# Fitting a nanobody to an acidic site on a DUF736 protein

A surface of strands and loops rich in glutamate poses a chemical problem: a binder that covers charged groups must compensate for the water it displaces while also fitting the nonpolar side chains between them. Here that surface belongs to a bacterial DUF736 domain-containing protein, and the binder is a nanobody. Every structure and every effect on binding below is computed rather than measured.

Target sequence: MANIGTFTAQNNGFTGTVRTLTLNVKARFIPCDKSSEHAPDFRIQTLGGYDIGAAWQKISQAERPYLSVTLDDPSFPATLYARLIEEENGKHQLIWSRSKPSA

Starting nanobody: EVQLVESGGGVVQPGGSLRLSCAASGFTISKLILYWYRQAAGIERELIASILGSGSTYYVDSVKGRFTISRDNSENTMYLQMNSLRAEDTGLYYCTARRYPSIYDFNYIISYWGQGTLVTVSS

A model of the two together, with the target as the first chain:
């Protein structure tokens, strides 16, 4: 697992940066009105409005709330799976994992 | 002394509303993860909603859209607004507070529990 971004709560969503060896982009989590239980709670866009992902509100088996995040783009060799996790200080960290998180 | 005290439970008709309160004393809730659980007779206690220090909220699917969790840090109190109540919502409602674990560490989190408040939804 790796920390690939830091986000702050803003405008009923989140704003921050995704940073990996090949990525350095500012991004926003924008609230969505769900039409079904499978629809995301947020869409994720770059500041220019380009869609790069989605997020779903989840609670882990250890009862920790988080967002389950997918990021994808034609330039990625595979979908990036991550969790957006709140720390005590109010910052939100984007924690990447190699494998898809369980539902 | 460290306490969580739930209140606001009662008897209500299906389709009705109730507002539960969870007042903390002996500690501050502002930097804690707060939760509501419920327990129906003969069933394990289930998590239904959570609110984080930032105000971010999380719900299980069975209550999403009907229940609203909120917090008032100045009153050191958390609330659960329950709308469109159903018979299946009947149970004992508990609140709890937990410290944030490390983002890499999912080990045991110290919790504070209330005694519960009874909600009965019956016609």
């Amino acid at each position: 697992m790796a920390n690939i971004g830091t986000f702050t709560a803003q405008n009923n969503g989140f704003t921050g940066t995704v940073r990996t060896l090949t990525l350095n982009v500012k991004a926003r989590f924008i609230p969505c009105d769900k039409s079904s239980e499978h629809a995301p709670d947020f869409r994720i866009q770059t500041l220019g409005g380009y869609d790069i992902g989605a997020a779903w509100q989840k609670i882990s088996q250890a009862e920790r709330p988080y967002l389950s995040v997918t990021l994808d783009d034609p330039s990625f060799p595979a979908t990036l799976y991550a969790r957006l996790i709140e720390e005590e200080n109010g910052k939100h960290q984007l924690i990447w994992s190699r494998s898809k998180p369980s539902a | 002394e460290v306490q969580l005290v739930e209140s606001g439970g009662g008897v209500v008709q299906p389709g009705g509303s109730l507002r539960l309160s969870c007042a903390a004393s002996g500690f501050t809730i502002s930097k804690l993860i707060l939760y509501w659980y419920r327990q129906a007779a003969g069933i394990e206690r289930e998590l239904i909603a959570s609110i984080l220090g930032s105000g971010s909220t999380y719900y299980v699917d069975s209550v999403k859209g009907r229940f609203t969790i909120s917090r008032d840090n100045s009153e050191n109190t958390m609330y659960l607004q329950m709308n469109s109540l159903r018979a299946e919502d009947t149970g004992l409602y508990y609140c709890t507070a937990r410290r944030y674990p490390s983002i890499y560490d999912f080990n045991y989190i110290i919790s504070y529990w209330g005694q519960g408040t009874l909600v009965t939804v019956s016609s």

Numbering runs sequentially along each chain, not by an antibody scheme. Each candidate is made from and compared with the working design, the best so far, which is initially the starting nanobody.

## Candidate 1

Would Y to L at position 100 be preferred over the working design?

Prediction: No, the working design binds far better. In CDR3, Y100 hydrogen-bonds to target E86 and lies against E86, E87 and E88. The leucine variant has no reliable modelled pose. This arrangement may depend on tyrosine's ring, its hydroxyl or both.

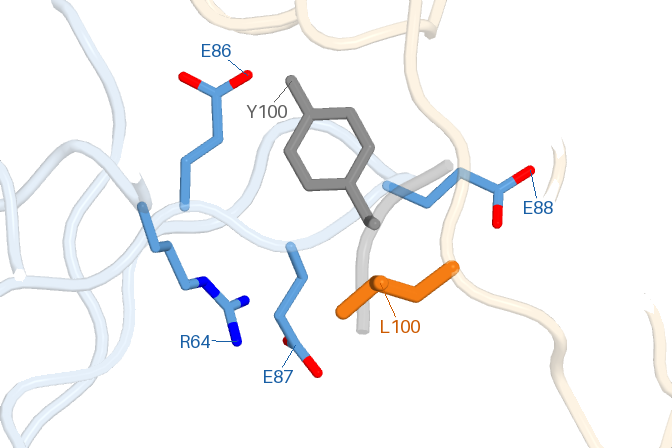
Y to L at position 100, overlaid on the earlier pose near target E86, E87 and E88, with the old side chain gray, the new orange and target residues blue. Only one of the repeated predictions is pictured each time, with dashes for its possible hydrogen bonds; the text counts only contacts that most of the models share.

## Candidate 2

Does I to E at position 103 leave affinity intact?

Prediction: No, affinity drops sharply. I103 in CDR3 nestles among target I85, E87, Q93 and I95, whereas the variant cannot be placed with confidence. Glutamate probably suffers from bringing a charge against nonpolar side chains and near another acid.

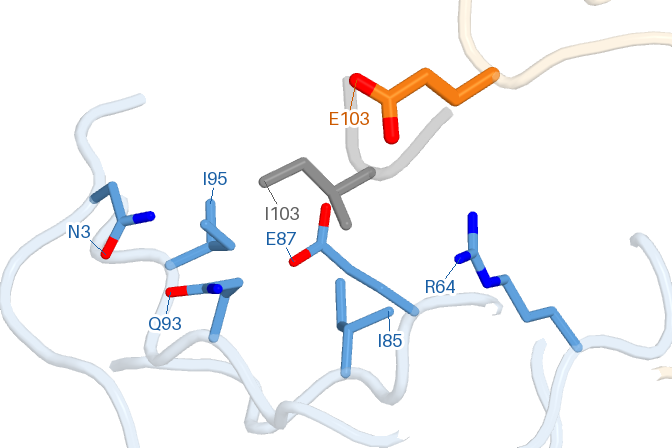
I to E at position 103, overlaid on the earlier pose near target I85, E87, Q93 and I95.

## Candidate 3

What does S to R at position 54 do to binding?

Prediction: It greatly impairs binding. S54 in CDR2 makes backbone and side-chain hydrogen bonds to target E86. Arginine yields no dependable pose despite its complementary charge, perhaps because it is too large for this close approach.

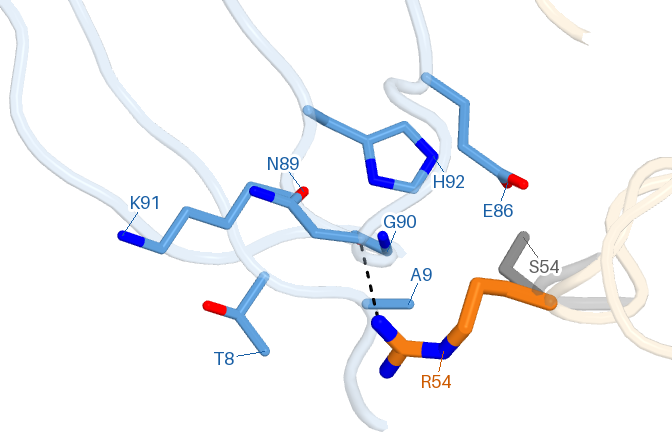
S to R at position 54, with target E86, N89, G90 and H92.

## Candidate 4

Is Y to L at position 104 harmful or helpful to the complex?

Prediction: Harmful. Y104 in CDR3 rests on target I95, and the variant's placement is uncertain. Leucine is also suited to nonpolar packing, so hydrophobicity alone seems insufficient here.

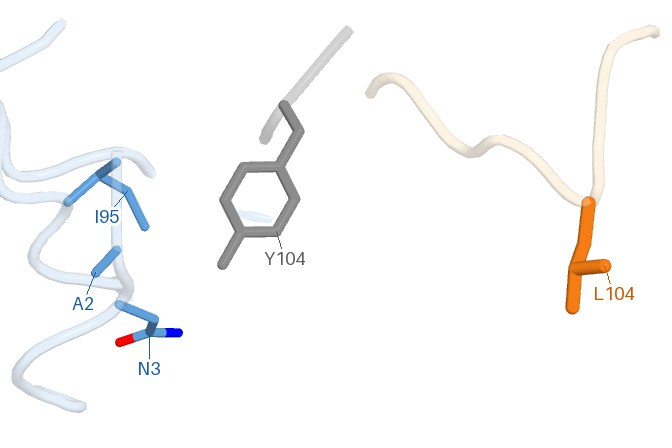
Y to L at position 104, overlaid on the earlier pose near target A2, N3 and I95.

## Candidate 5

Would L to G at position 52 be favored for engaging the target?

Prediction: No, the working design binds much better. L52 in CDR2 presses against target P65 and E86. With glycine, no convincing pose emerges. Removing the side chain probably leaves a gap and may loosen the loop.

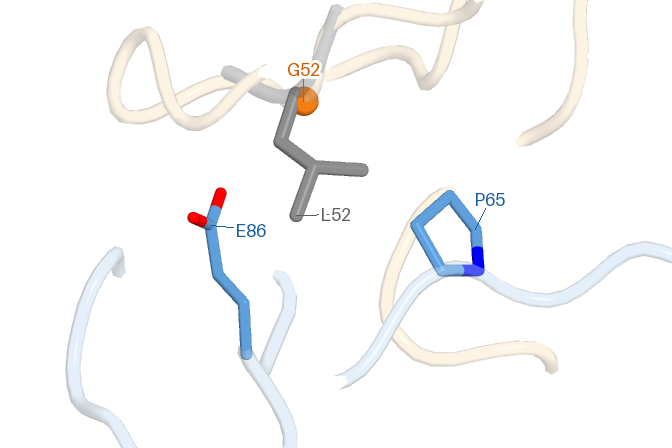
L to G at position 52, overlaid on the earlier pose near target P65 and E86.

## Candidate 6

Does Y to R at position 100 preserve affinity?

Prediction: No, affinity falls steeply. Arginine might seem suited to target E86, E87 and E88, where the tyrosine lies, but the variant has no trustworthy pose. Opposite charge apparently cannot replace tyrosine's fit in this arrangement.

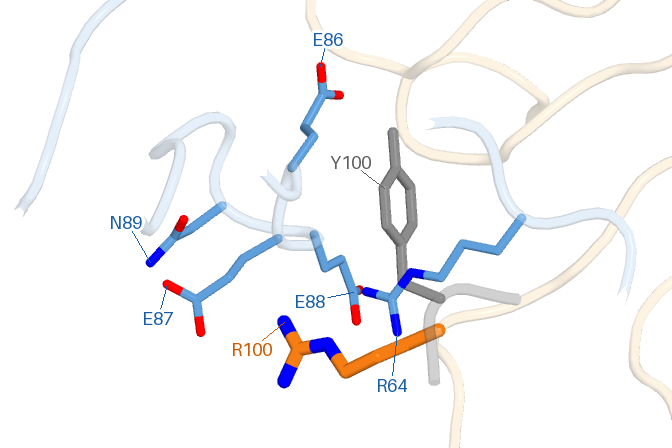
Y to R at position 100, overlaid on the earlier pose near target R64, E86, E87 and E88.

## Candidate 7

What do S to E at position 56 and Y to R at position 100 do together?

Prediction: They severely impair binding. S56 in CDR2 only grazes target F14, E86 and H92, while Y100 hydrogen-bonds to target E86. The variant's contacts are unresolved. The arginine is already damaging alone, so the glutamate's effect is unknown.

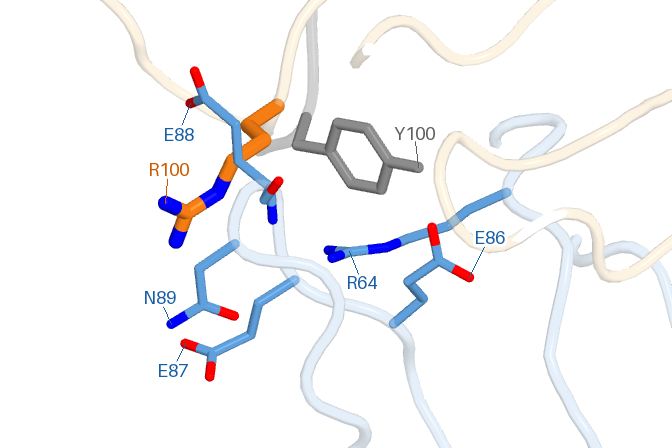
Y to R at position 100 in the double mutant, overlaid on the earlier pose near target E86, E87 and E88.

## Candidate 8

Does Y to F at position 104 harm or help the complex?

Prediction: It harms it greatly. Phenylalanine retains the ring that meets target I95, yet gives no reliable pose. Both replacements here lack the hydroxyl, suggesting that it matters, but Y104 shows no hydrogen bond to the target. The contacts do not explain so large a loss.

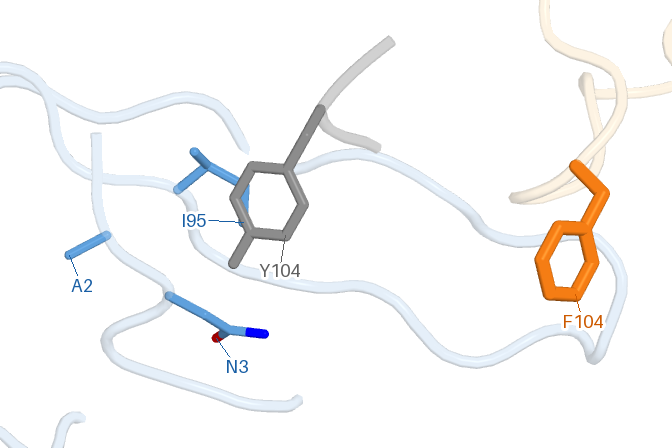
Y to F at position 104, overlaid on the earlier pose near target A2, N3 and I95.

## Candidate 9

Would F to D at position 106 be preferred over the working design?

Prediction: Yes, it binds far better. F106 in CDR3 leans on target R64, whereas D106 hydrogen-bonds to target S60 and touches A62. Binder R98 gains a hydrogen bond to the target's A62 backbone, and binder Y58 shifts from target Q57 and Y66 to K58. A small hydrogen-bond acceptor seems to suit this polar patch better than a nonpolar ring. This becomes the working design.

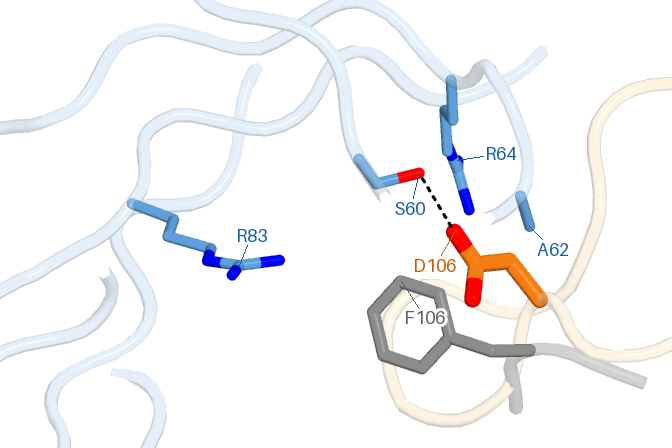
F to D at position 106, with target S60, A62 and R64.

## Candidate 10

Does I to L at position 109 leave affinity intact?

Prediction: Yes, affinity is about the same. Neither side chain at this CDR3 position keeps a lasting contact with the target, which probably explains the indifference. I109 stays.

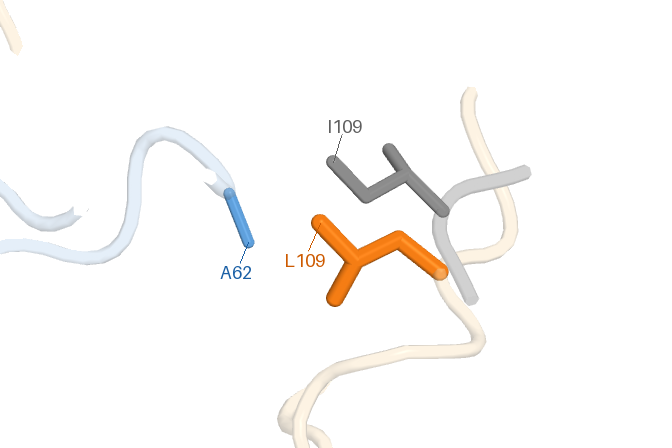
I to L at position 109, with target A62.

## Candidate 11

What do L to F at position 32 and P to R at position 101 do to binding?

Prediction: They enhance binding. Position 32 in CDR1 has no persistent target contact before or after. In CDR3, R101 gives up the packing and backbone hydrogen bond that P101 makes with target R64.

Elsewhere, binder R99 gains a salt bridge to target E88, and binder I33 and Y35 settle against target P65, while Y35 and Y58 lose other packing. The benefit may come from this rearrangement, but neither mutation can be credited alone. Both are carried forward.

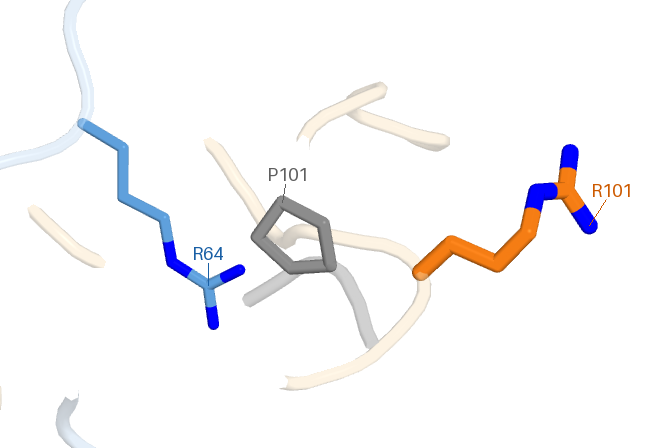
P to R at position 101, with target R64.

## Candidate 12

Are K to H at position 31 and S to W at position 102 harmful or helpful together?

Prediction: Harmful. K31 in CDR1 only brushes target E88, while H31 packs against it and hydrogen-bonds to its backbone. W102 in CDR3 keeps serine's backbone bond to target R64.

Although other hydrogen bonds appear, binder Y100 and D106 lose packing against target A62 and R64, respectively, and binder D61 nears the like-charged target E37. These costs may outweigh the gains, with neither mutation singled out. Neither is kept.

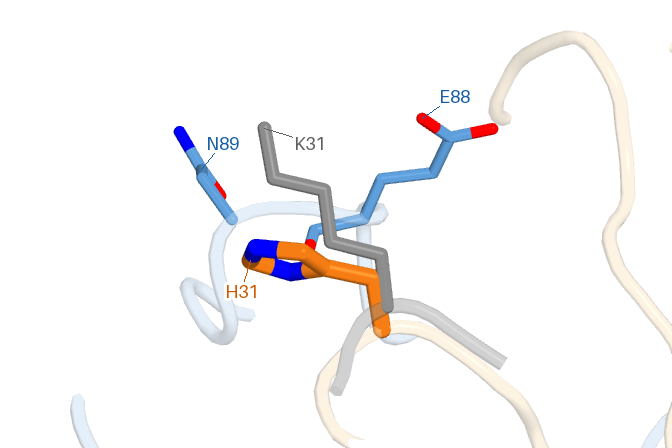
K to H at position 31, with target E88 and N89.

## Candidate 13

Would G to I at position 53 be favored for engaging the target?

Prediction: Yes, it binds better. This CDR2 position retains its backbone hydrogen bond to target E86, and isoleucine adds packing against target E86, E88 and G90. It plausibly fills unused space, since even glutamates offer nonpolar carbons to rest on. I53 joins the working design.

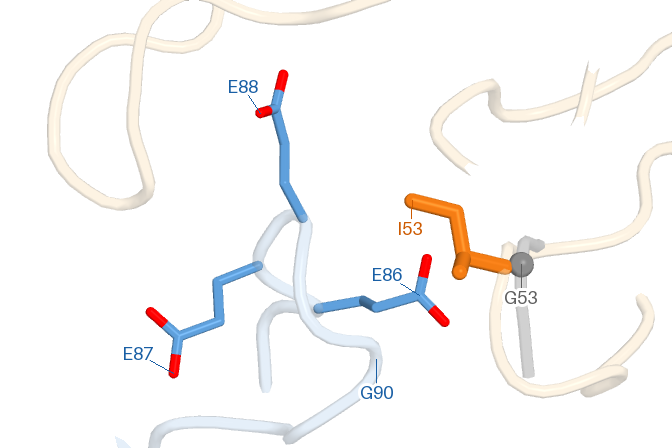
G to I at position 53, with target E86, E88 and G90.

## Candidate 14

Does K to N at position 31 preserve affinity?

Prediction: Yes, affinity is essentially intact. Both residues only skim target E88, suggesting that lysine's charge contributes little. Binder Y104 picks up contact with target M1 without evident benefit. K31 stays.

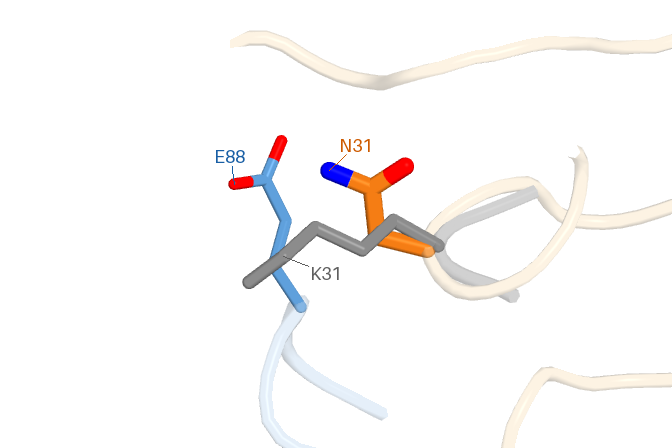
K to N at position 31, with target E88.

## Candidate 15

What do S to T at position 56 and Y to M at position 100 do to binding?

Prediction: They leave binding roughly unchanged. Position 56 remains in glancing contact with target A9, F14 and H92. In the working design, Y100 now lies against target A62 and R64 and hydrogen-bonds to the backbone of A62 and E63. M100 keeps only the R64 packing, while binder R98 gains a bond to the A62 backbone.

The contrast with candidates 1 and 6 may reflect these new surroundings, though methionine's flexibility or T56 could contribute. The pair is not kept.

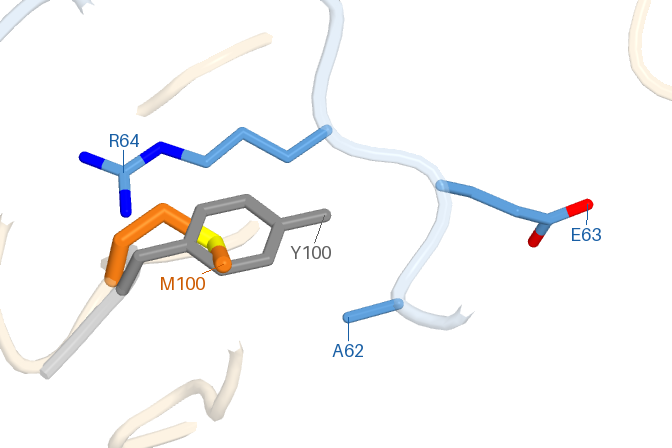
Y to M at position 100, with target A62, E63 and R64.

## Candidate 16

Do R to H at position 98 and R to N at position 99 harm or help the complex?

Prediction: They harm it. These CDR3 arginines form salt bridges with target E63 and E88, respectively, which their shorter, largely neutral replacements scarcely reach. Binder D61 also approaches target E37. Lost charge pairing is the likely cause, although each bridge's share is unknown. Both arginines stay.

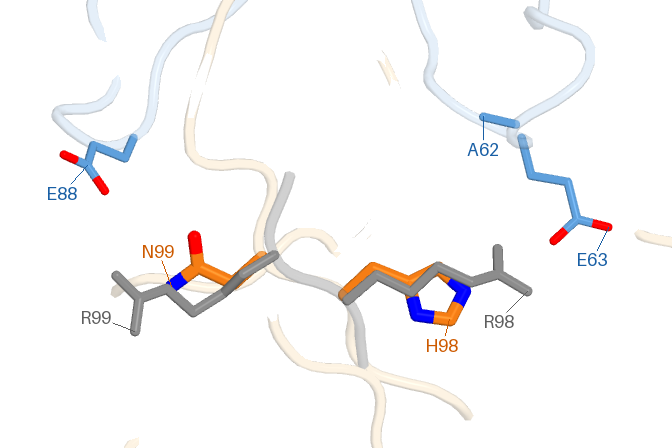
R to H at position 98 and R to N at position 99, with target E63 and E88.

## Candidate 17

Would I to V at position 103 be preferred over the working design?

Prediction: No, neither binds better. Valine meets the same target residues, I85, E87, Q93 and I95. Alongside candidate 2, this suggests that nonpolar character matters more here than exact size. I103 stays.

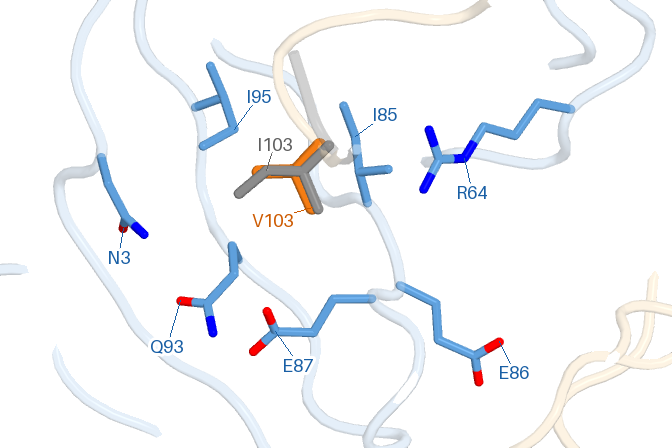
I to V at position 103, with target I85, E87, Q93 and I95.

## Candidate 18

Does S to Y at position 50 leave affinity intact?

Prediction: Yes, affinity holds about level. S50 in CDR2 hardly reaches target P65, whereas Y50 rests on it and hydrogen-bonds to target Q57. However, binder T57 loses its backbone bond to that glutamine, and framework Y37 and L47 lose packing against target E63 and I59. Gains and losses appear to cancel, and S50 stays.

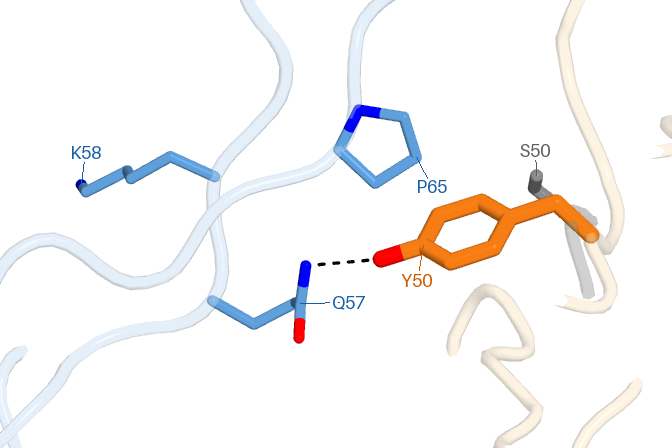
S to Y at position 50, with target Q57, K58 and P65.

## The resulting design

Candidate 13 is the best overall and is predicted to bind far better than the start, with a confidently modelled interface. It carries L to F at position 32, G to I at position 53, P to R at position 101 and F to D at position 106.

Final sequence: EVQLVESGGGVVQPGGSLRLSCAASGFTISKFILYWYRQAAGIERELIASILISGSTYYVDSVKGRFTISRDNSENTMYLQMNSLRAEDTGLYYCTARRYRSIYDDNYIISYWGQGTLVTVSS

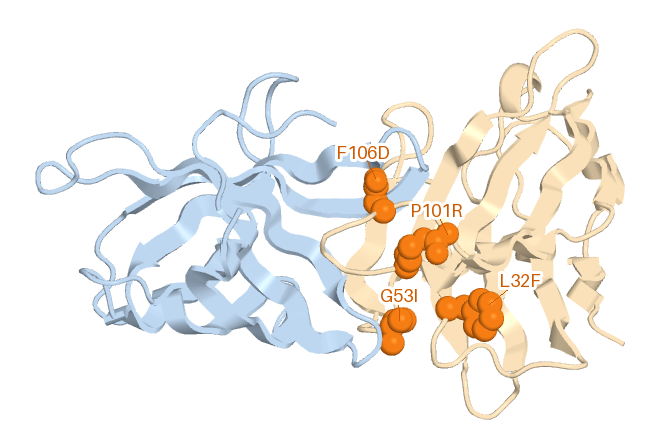
The whole final complex, with the target pale blue, the binder pale orange and side chains that differ from the start as orange spheres.

## What this target wants from a binder

Around target E86, the predictions favor a close-fitting CDR2, with nonpolar bulk at binder positions 52 and 53 and a small hydrogen-bonding residue at 54. Binder Y35 and Y37 hydrogen-bond to target E63, though no candidate tests them.

In CDR3, the predictions favor arginines at 98 and 99 for target E63 and E88, a branched nonpolar residue at 103, tyrosine at 104 against target I95, and aspartate at 106 beside target S60. Binder F32 and R101 are supported only as a pair. Tyrosine is the safest choice at 100, although methionine is tolerated alongside T56 in the later arrangement.

The predictions argue against glycine at 52, arginine at 54, glutamate at 103, leucine or phenylalanine at 104, H31 combined with W102 and, at least in the starting arrangement, leucine or arginine at 100. Even on this acidic surface, positive charge is expected to help only where the side chain fits.